Mutations in a minibinder against a Micrococcaceae RNA polymerase sigma factor

Target sequence: MVRMLPDDALTRAQQGDPAGFEWIYSQLSPLVLGYFSGRGAEDPEGLTQEVFLTVFTKVTSLQGGPGALRTFVFSVAHARWVDEVRRKARGPVLTGYEPETDSRTSASAESVALDRFGEGNVEELLAALKDEHREVLLLRIVAGLTLEQVGDVMDRSTGSIKQLQRRGLLRLKELVELNQKEAS

Starting binder, 92 residues: MASIDFSGMTRNERIIAVIRLVLGLLPPDPDEDEDEEEYEDLIDFILFVARYLLRVALGLPPDEKLEEAREAYEKYEDYAEELDRLLREAVA

Predicted complex (target, then binder):
């Protein structure tokens, strides 16, 4: 009773059983959160919640079992990220930076500690990848999708995904080698 | 496999260790005479190992394909000593 298989959870969710959806959320939400964090989202938790609201609404029409579910979830995540990028590109007009209250001092101390322990190095490596290279690597490694499933999410052929993956890995290798040279 | 030990590492150090492992395992590009399918199978294995190790390093729930990973990893047993060496270098 405690353990639920992926096929059983999907079937229950499709029948309106909340336990099915709760199991799906528990298994996939950490991966979606990791995806948005790897994309550099300002509010990865909020975007993750938006993804699962959409998934909950549409799970009854899904075909293809647990592999199709994972692909569908990350198609929704991809679309939400595209929308987030468009929202952020809307206004170049900033009111200008103003020194603000010290409310971020506590949060700043935690942010500085994370940066000092190399959080910025991981974030810098990911940010230095071209957008499509970073997307392929996140979907392959964090989401665990096959080349074909990544192609479905990104609307690209399997051959195109292979090339994006290869270029992304080569670029990552170059960046890591540069960091090692500068640290010596 | 038990030689991989993330204890004592920060979250970022664990992620960097996995990245360095993946990069150190990458085969050279196949030349015209080599089987591209065999190259892609090795890349798929390396990325699957990377995904497995990343989940272990971050304490994420197990993948439903864990048993397949163990079998595939044993197929590439010759990588075991190299994986251990690369992980130790990533920690240093």
């Amino acid at each position: 009773m405690v353990r639920m298989l992926p096929d059983d959870a999907l079937t229950r969710a499709q029948q309106g059983d909340p336990a099915g959806f709760e199991w799906i959320y528990s298994q996939l939400s950490p991966l979606v959160l990791g995806y948005f964090s790897g994309r550099g989202a300002e509010d990865p938790e909020g975007l993750t919640q938006e993804v699962f609201l959409t998934v909950f609404t549409k799970v009854t029409s899904l075909q293809g079992g647990p592999g199709a579910l994972r692909t569908f979830v990350f198609s929704v995540a991809h679309a939400r990220w595209v929308d987030e990028v468009r929202r952020k590109a809307r206004g170049p007009v900033l009111t200008g930076y103003e020194p603000e209250t010290d409310s971020r001092t506590s949060a700043s101390a935690e942010s500085v500690a994370l940066d000092r322990f190399g959080e910025g190095n991981v974030e810098e490596l990911l940010a230095a990848l071209k957008d499509e290279h970073r997307e392929v690597l996140l979907l392959r490694i964090v989401a665990g999708l096959t080349l074909e499933q990544v192609g479905d999410v990104m609307d690209r052929s399997t051959g195109s995904i292979k090339q994006l993956q290869r270029r992304g890995l080569l670029r990552l290798k170059e960046l890591v080698e540069l960091n090692q040279k500068e640290a010596s | 496999m038990a030689s991989i030990d993330f204890s004592g590492m920060t979250r970022n150090e664990r992620i960097i260790a996995v990245i360095r492992l993946v990069l150190g395992l990458l085969p050279p590009d196949p030349d015209e005479d080599e089987d591209e399918e065999e190259y892609e199978d090795l890349i798929d294995f390396i990325l699957f190992v990377a995904r497995y190790l990343l989940r272990v390093a971050l304490g994420l729930p197990p993948d439903e394909k864990l048993e397949e990973a163990r079998e595939a990893y044993e197929k590439y047993e010759d990588y075991a000593e190299e994986l251990d060496r690369l992980l130790r270098e990533a920690v240093a």

The site is a largely helical surface of the sigma factor that mixes nonpolar and basic side chains. From the starting binder's first helix, N12, I15 and I16 rest on target V122, while L23 lies against target L172, K173 and V176. In the following loop, binder L26 touches target L169 and binder D29 pairs with target R166. The second helix sets E40 against target K162, pairs D44 with target R140, and places L47 and R51 on target I141. All structures and outcomes here are model predictions, and none has been checked by experiment. Each variant is compared with the incumbent, the best design up to that point.

1. The binder with L47→T is predicted to be a weaker hit than the incumbent. In the second helix, leucine packs against target R140, I141 and Q165, whereas threonine reaches only Q165. The pose shifts: binder L26 and Y39 pick up contacts, but N12 and I15 leave target V122, and L23 leaves target V176. Threonine is probably too short and polar to cover the surface that leucine does.

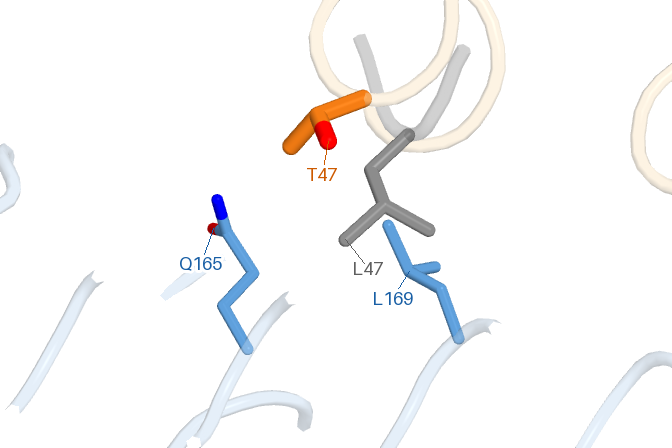
L47→T near target Q165 and L169, with the old binder laid onto the new pose, the old side chain gray, the new one orange and target residues blue. In every panel, a dashed line is a polar contact in that particular model; the description keeps to bonds found in a majority of the models.

2. With the incumbent as the baseline, L23→Q sharply lowers predicted affinity. Leucine at this first-helix position lies on target L172, K173 and V176, a surface made of nonpolar side chains and, presumably, the lysine's hydrocarbon stem. The glutamine variant yields no reliable pose, so its contacts are unknown. A polar amide is likely a poor match for that surface.

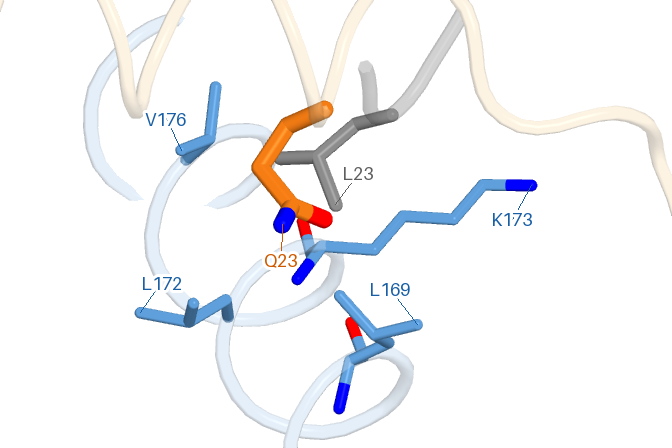
L23→Q with target L169, L172, K173 and V176.

3. The predicted effect of L47→E is that binding gets weaker. Glutamate forms a hydrogen bond with target Q165 and lies against R166 and L169, but gives up leucine's packing on R140 and I141. The binder moves, again losing its N12 and I15 contacts with target V122 and its L23 contact with target V176. Both substitutions at 47 forfeit I141, which suggests that nonpolar packing here is worth more than a new hydrogen bond.

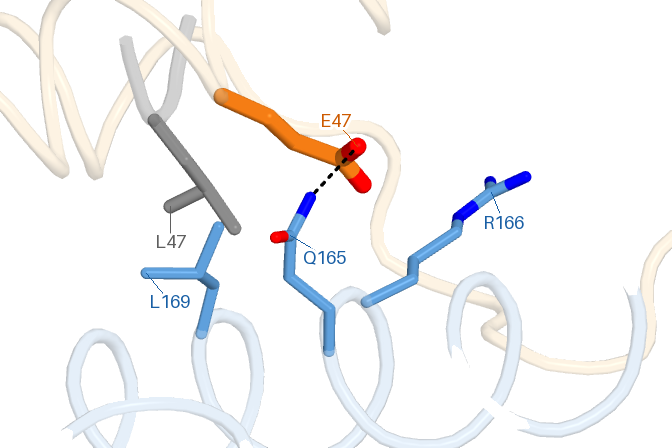
L47→E near target Q165, R166 and L169, with the old binder laid onto the new pose.

4. Within the binder, the L23→A change leaves predicted affinity about the same. Alanine loses target L172 but still packs on K173 and V176, and its backbone forms a hydrogen bond with K173. Binder L26 also gains K173, and binder L54 gains target V142. A small nonpolar residue seems able to serve where glutamine does not, perhaps because neighboring contacts make up the difference. The incumbent keeps L23.

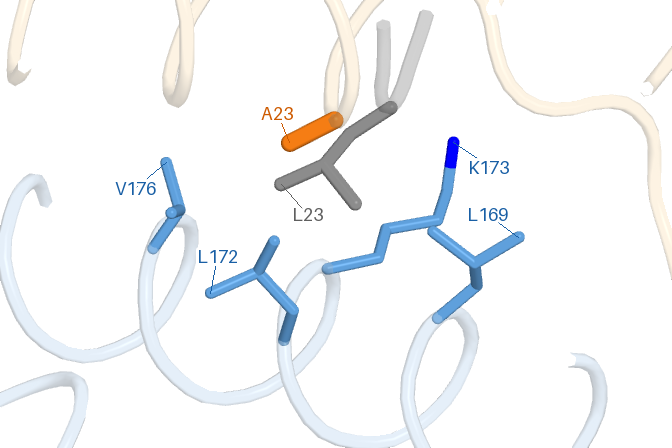
L23→A with target L169, L172, K173 and V176.

5. The binder with I43→A is a stronger predicted hit than the incumbent. Isoleucine in the second helix only grazes target Q165, and alanine only brushes Q165 and L169. The larger change is in the pose. The backbone of binder L26 gains a hydrogen bond to target K173, Y39 packs on target R166, and A50 packs on target I141, while N12 and I15 leave target V122. Removing a branched side chain may let the helix settle more comfortably. Some of these changes also accompany the mutations at 47, but here L47 stays and L23 keeps its contact with target V176. A43 is carried forward.

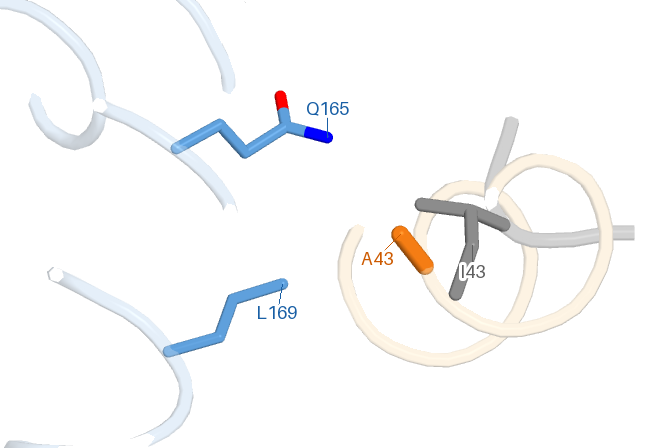
I43→A with target Q165 and L169.

6. Relative to the new incumbent, E13→F lowers predicted affinity. Neither glutamate nor phenylalanine makes a lasting contact with the target from this first-helix position. The contacts do not explain the loss.

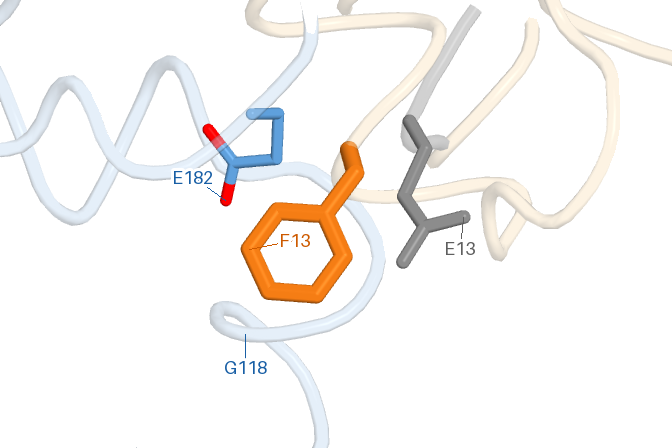
E13→F with target G118 and E182.

7. With E40→Q, binding is expected to get neither stronger nor weaker. Glutamate in the second helix rests against target K162 without a salt bridge, and glutamine rests against target L147 instead. Removing the charge may cost little because it is not paired to begin with. The incumbent keeps E40.

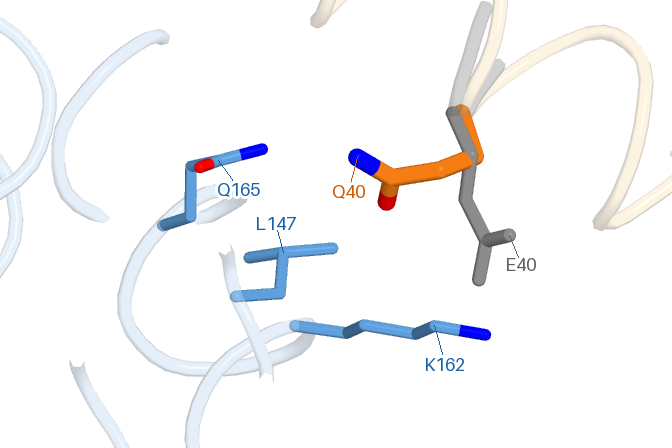
E40→Q with target L147, K162 and Q165.

8. The L54→N change increases the binder's predicted affinity. Leucine in the second helix packs on target I141 and V142, whereas asparagine packs on target V122. Binder D63 gains a salt bridge with target R70, although binder R51 also comes close to the like charge of target R140. Trading nonpolar packing for a polar residue is not an obvious gain, so the benefit may be indirect, through the new salt bridge. N54 joins A43 in the incumbent.

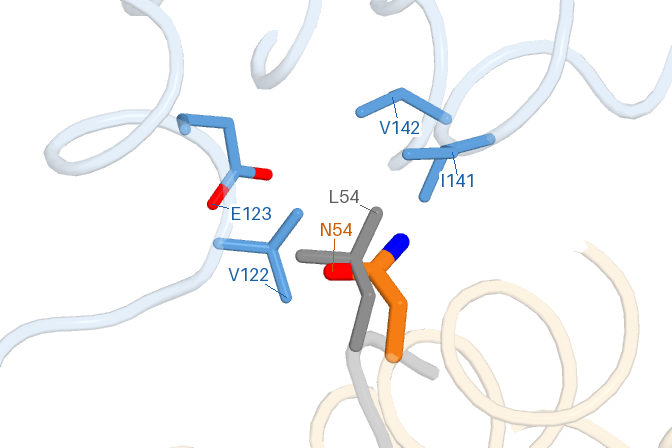
L54→N with target V122, E123, I141 and V142.

9. The binder with I19→L is predicted to be a comparable hit to the incumbent. Either side chain makes only marginal contact with target V122 from the first helix, and the two are alike in size and chemistry. Binder R51 is no longer close to target R140, but easing that possible repulsion brings no clear gain. I19 stays.

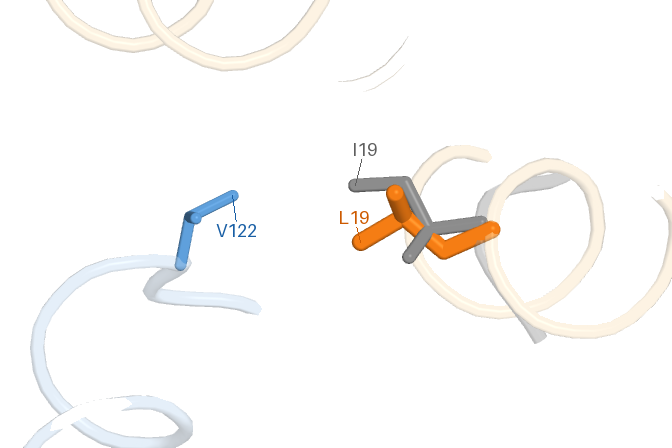
I19→L with target V122.

10. Against the incumbent, L23→G greatly lowers predicted affinity. Leucine's packing on target L172, K173 and V176 dwindles to a faint touch on K173. Alanine, tolerated in an earlier background, still offers a methyl group and favors a helix. Glycine has no side chain and tends to loosen helices, and either feature could account for the drop.

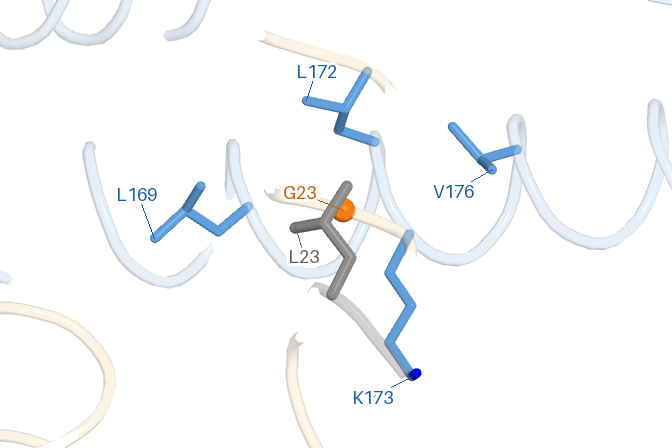
L23→G with target L169, L172, K173 and V176.

11. The predicted effect of L23→G together with R55→F is that binding gets much weaker. In the incumbent, L23 sits on the patch around target L172, and R55 of the second helix lies near the like charge of target R70. Phenylalanine removes that positive charge, but the variant has no dependable pose from which to read contacts. Glycine alone already causes a large loss, so the effect of R55→F remains unknown.

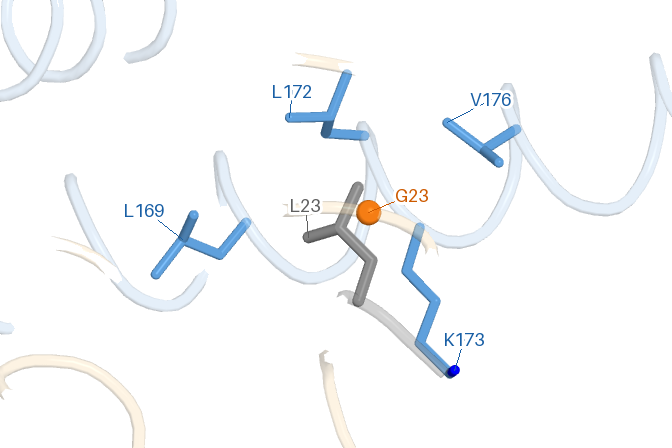
L23→G, from the variant that also carries R55→F, with target L169, L172, K173 and V176.

12. Within the binder, the paired L23→A and K65→Y changes decrease predicted affinity. Alanine now only skims target L172 and K173, where leucine packs on both and on V176. At loop position 65, lysine has no persistent target contact and tyrosine just reaches target R70. The salt bridge from binder D63 to that arginine disappears, while binder R51 gains a hydrogen bond to the backbone of target G144. L23→A alone is neutral in variant 4, but the background has since changed, so either mutation could be responsible.

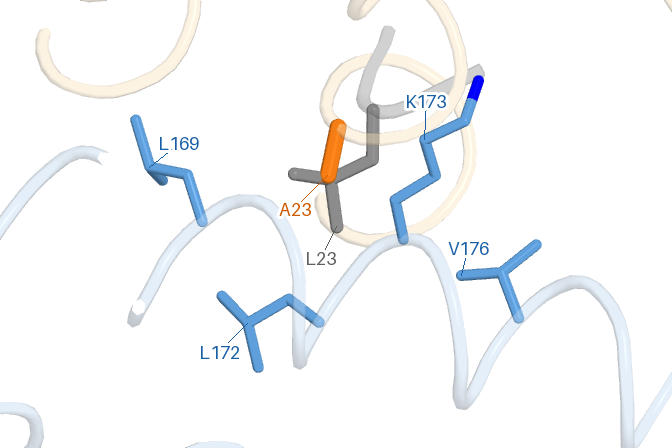
L23→A, from the variant that also carries K65→Y, with target L169, L172, K173 and V176.

13. The binder with D29→E and E40→D is predicted to be a stronger hit than the incumbent. Loop residue D29 by now has no stable target contact, and the longer glutamate just brushes target L170. At 40, the shorter aspartate turns simple packing against target K162 into a salt bridge. Both swaps preserve charge and alter reach. The salt bridge is a plausible source of the gain, but neither mutation is tested alone. E29 and D40 are both carried forward.

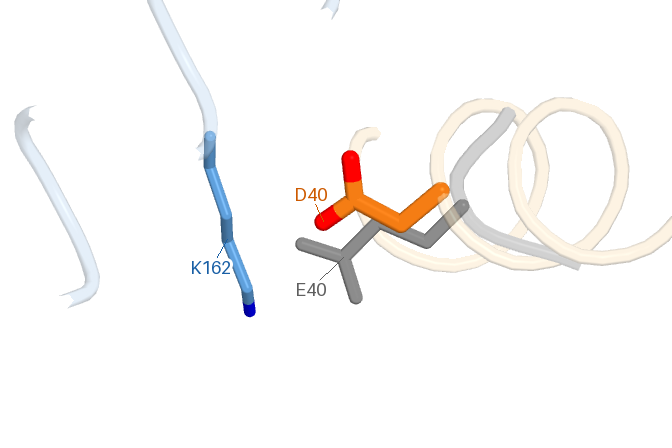
E40→D, from the variant that also carries D29→E, with target K162.

14. With this incumbent as the baseline, L23→G plus E68→R lowers predicted affinity by a wide margin. Glycine only grazes target L172, K173 and V176, where leucine packs, and position 68 in the third helix has no regular target contact before or after. The pose shifts, bringing binder R11, I16 and I19 against target L33, V122 and I141, respectively. Binder D40 loses its salt bridge with target K162, N12 leaves target G120, and R51 leaves target I141. The large drop matches the other G23 variants.

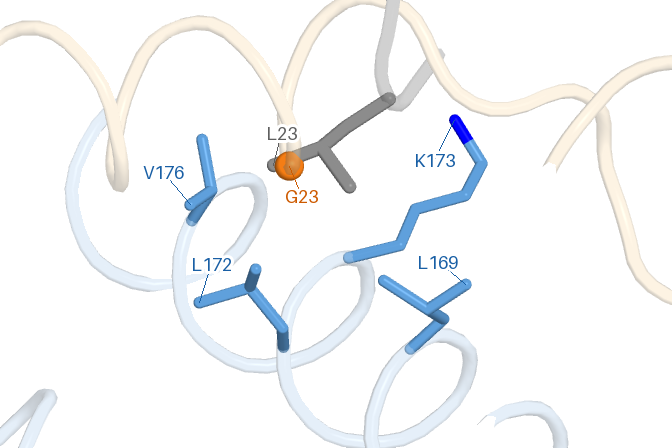
L23→G, from the variant that also carries E68→R, with target L169, L172, K173 and V176.

15. The expected effect of E68→R alone is that binding gets weaker. Neither residue engages the target, and the only contact lost is between binder N12 and target G120. Reversing a charge could act indirectly, but the contacts offer little explanation. The loss is smaller than in variant 14, which points to glycine as the additional cost there.

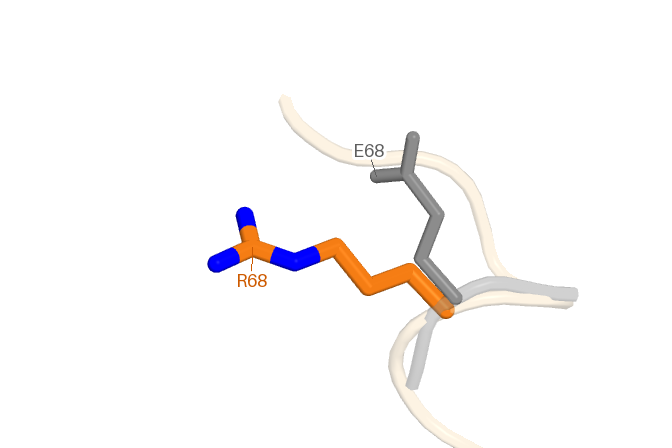
E68→R, with no target residue close enough to be drawn.

The best design overall is variant 13, which carries D29→E, E40→D, I43→A and L54→N. It is predicted to bind far better than the starting binder, and its interface is modelled with confidence.

Final sequence: MASIDFSGMTRNERIIAVIRLVLGLLPPEPDEDEDEEEYDDLADFILFVARYLNRVALGLPPDEKLEEAREAYEKYEDYAEELDRLLREAVA

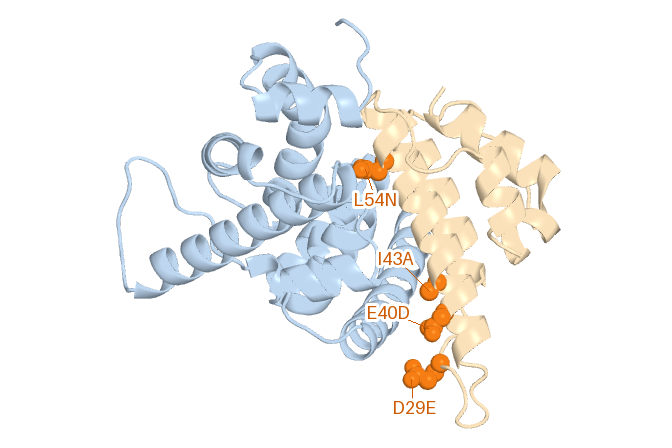
The whole final complex, with the target pale blue, the binder pale orange and the side chains that differ from the start as orange spheres.

The predictions favor a binder with nonpolar packing at two positions: L23 on target L172, K173 and V176, and L47 on target R140, I141 and Q165. Alanine can stand in at 23 in the starting background, but glycine and glutamine are strongly disfavored, and threonine and glutamate are disfavored at 47. Supporting contacts come from binder I16 on target F117 and L125, L26 on target L169, L170 and K173, and A50 and R51 on target I141.

Around this packing, the modelled interface pairs acidic binder residues with basic target residues: E36 with R166, D40 with K162, D44 with R140 and D63 with R70. Of these, only position 40 is varied, and its aspartate arrives together with E29. More hydrophobic bulk is not always preferred, since the predictions favor alanine over isoleucine at 43 and asparagine over leucine at 54. They also favor keeping glutamate over phenylalanine at 13 and over arginine at 68, even though neither position holds a steady contact with the target.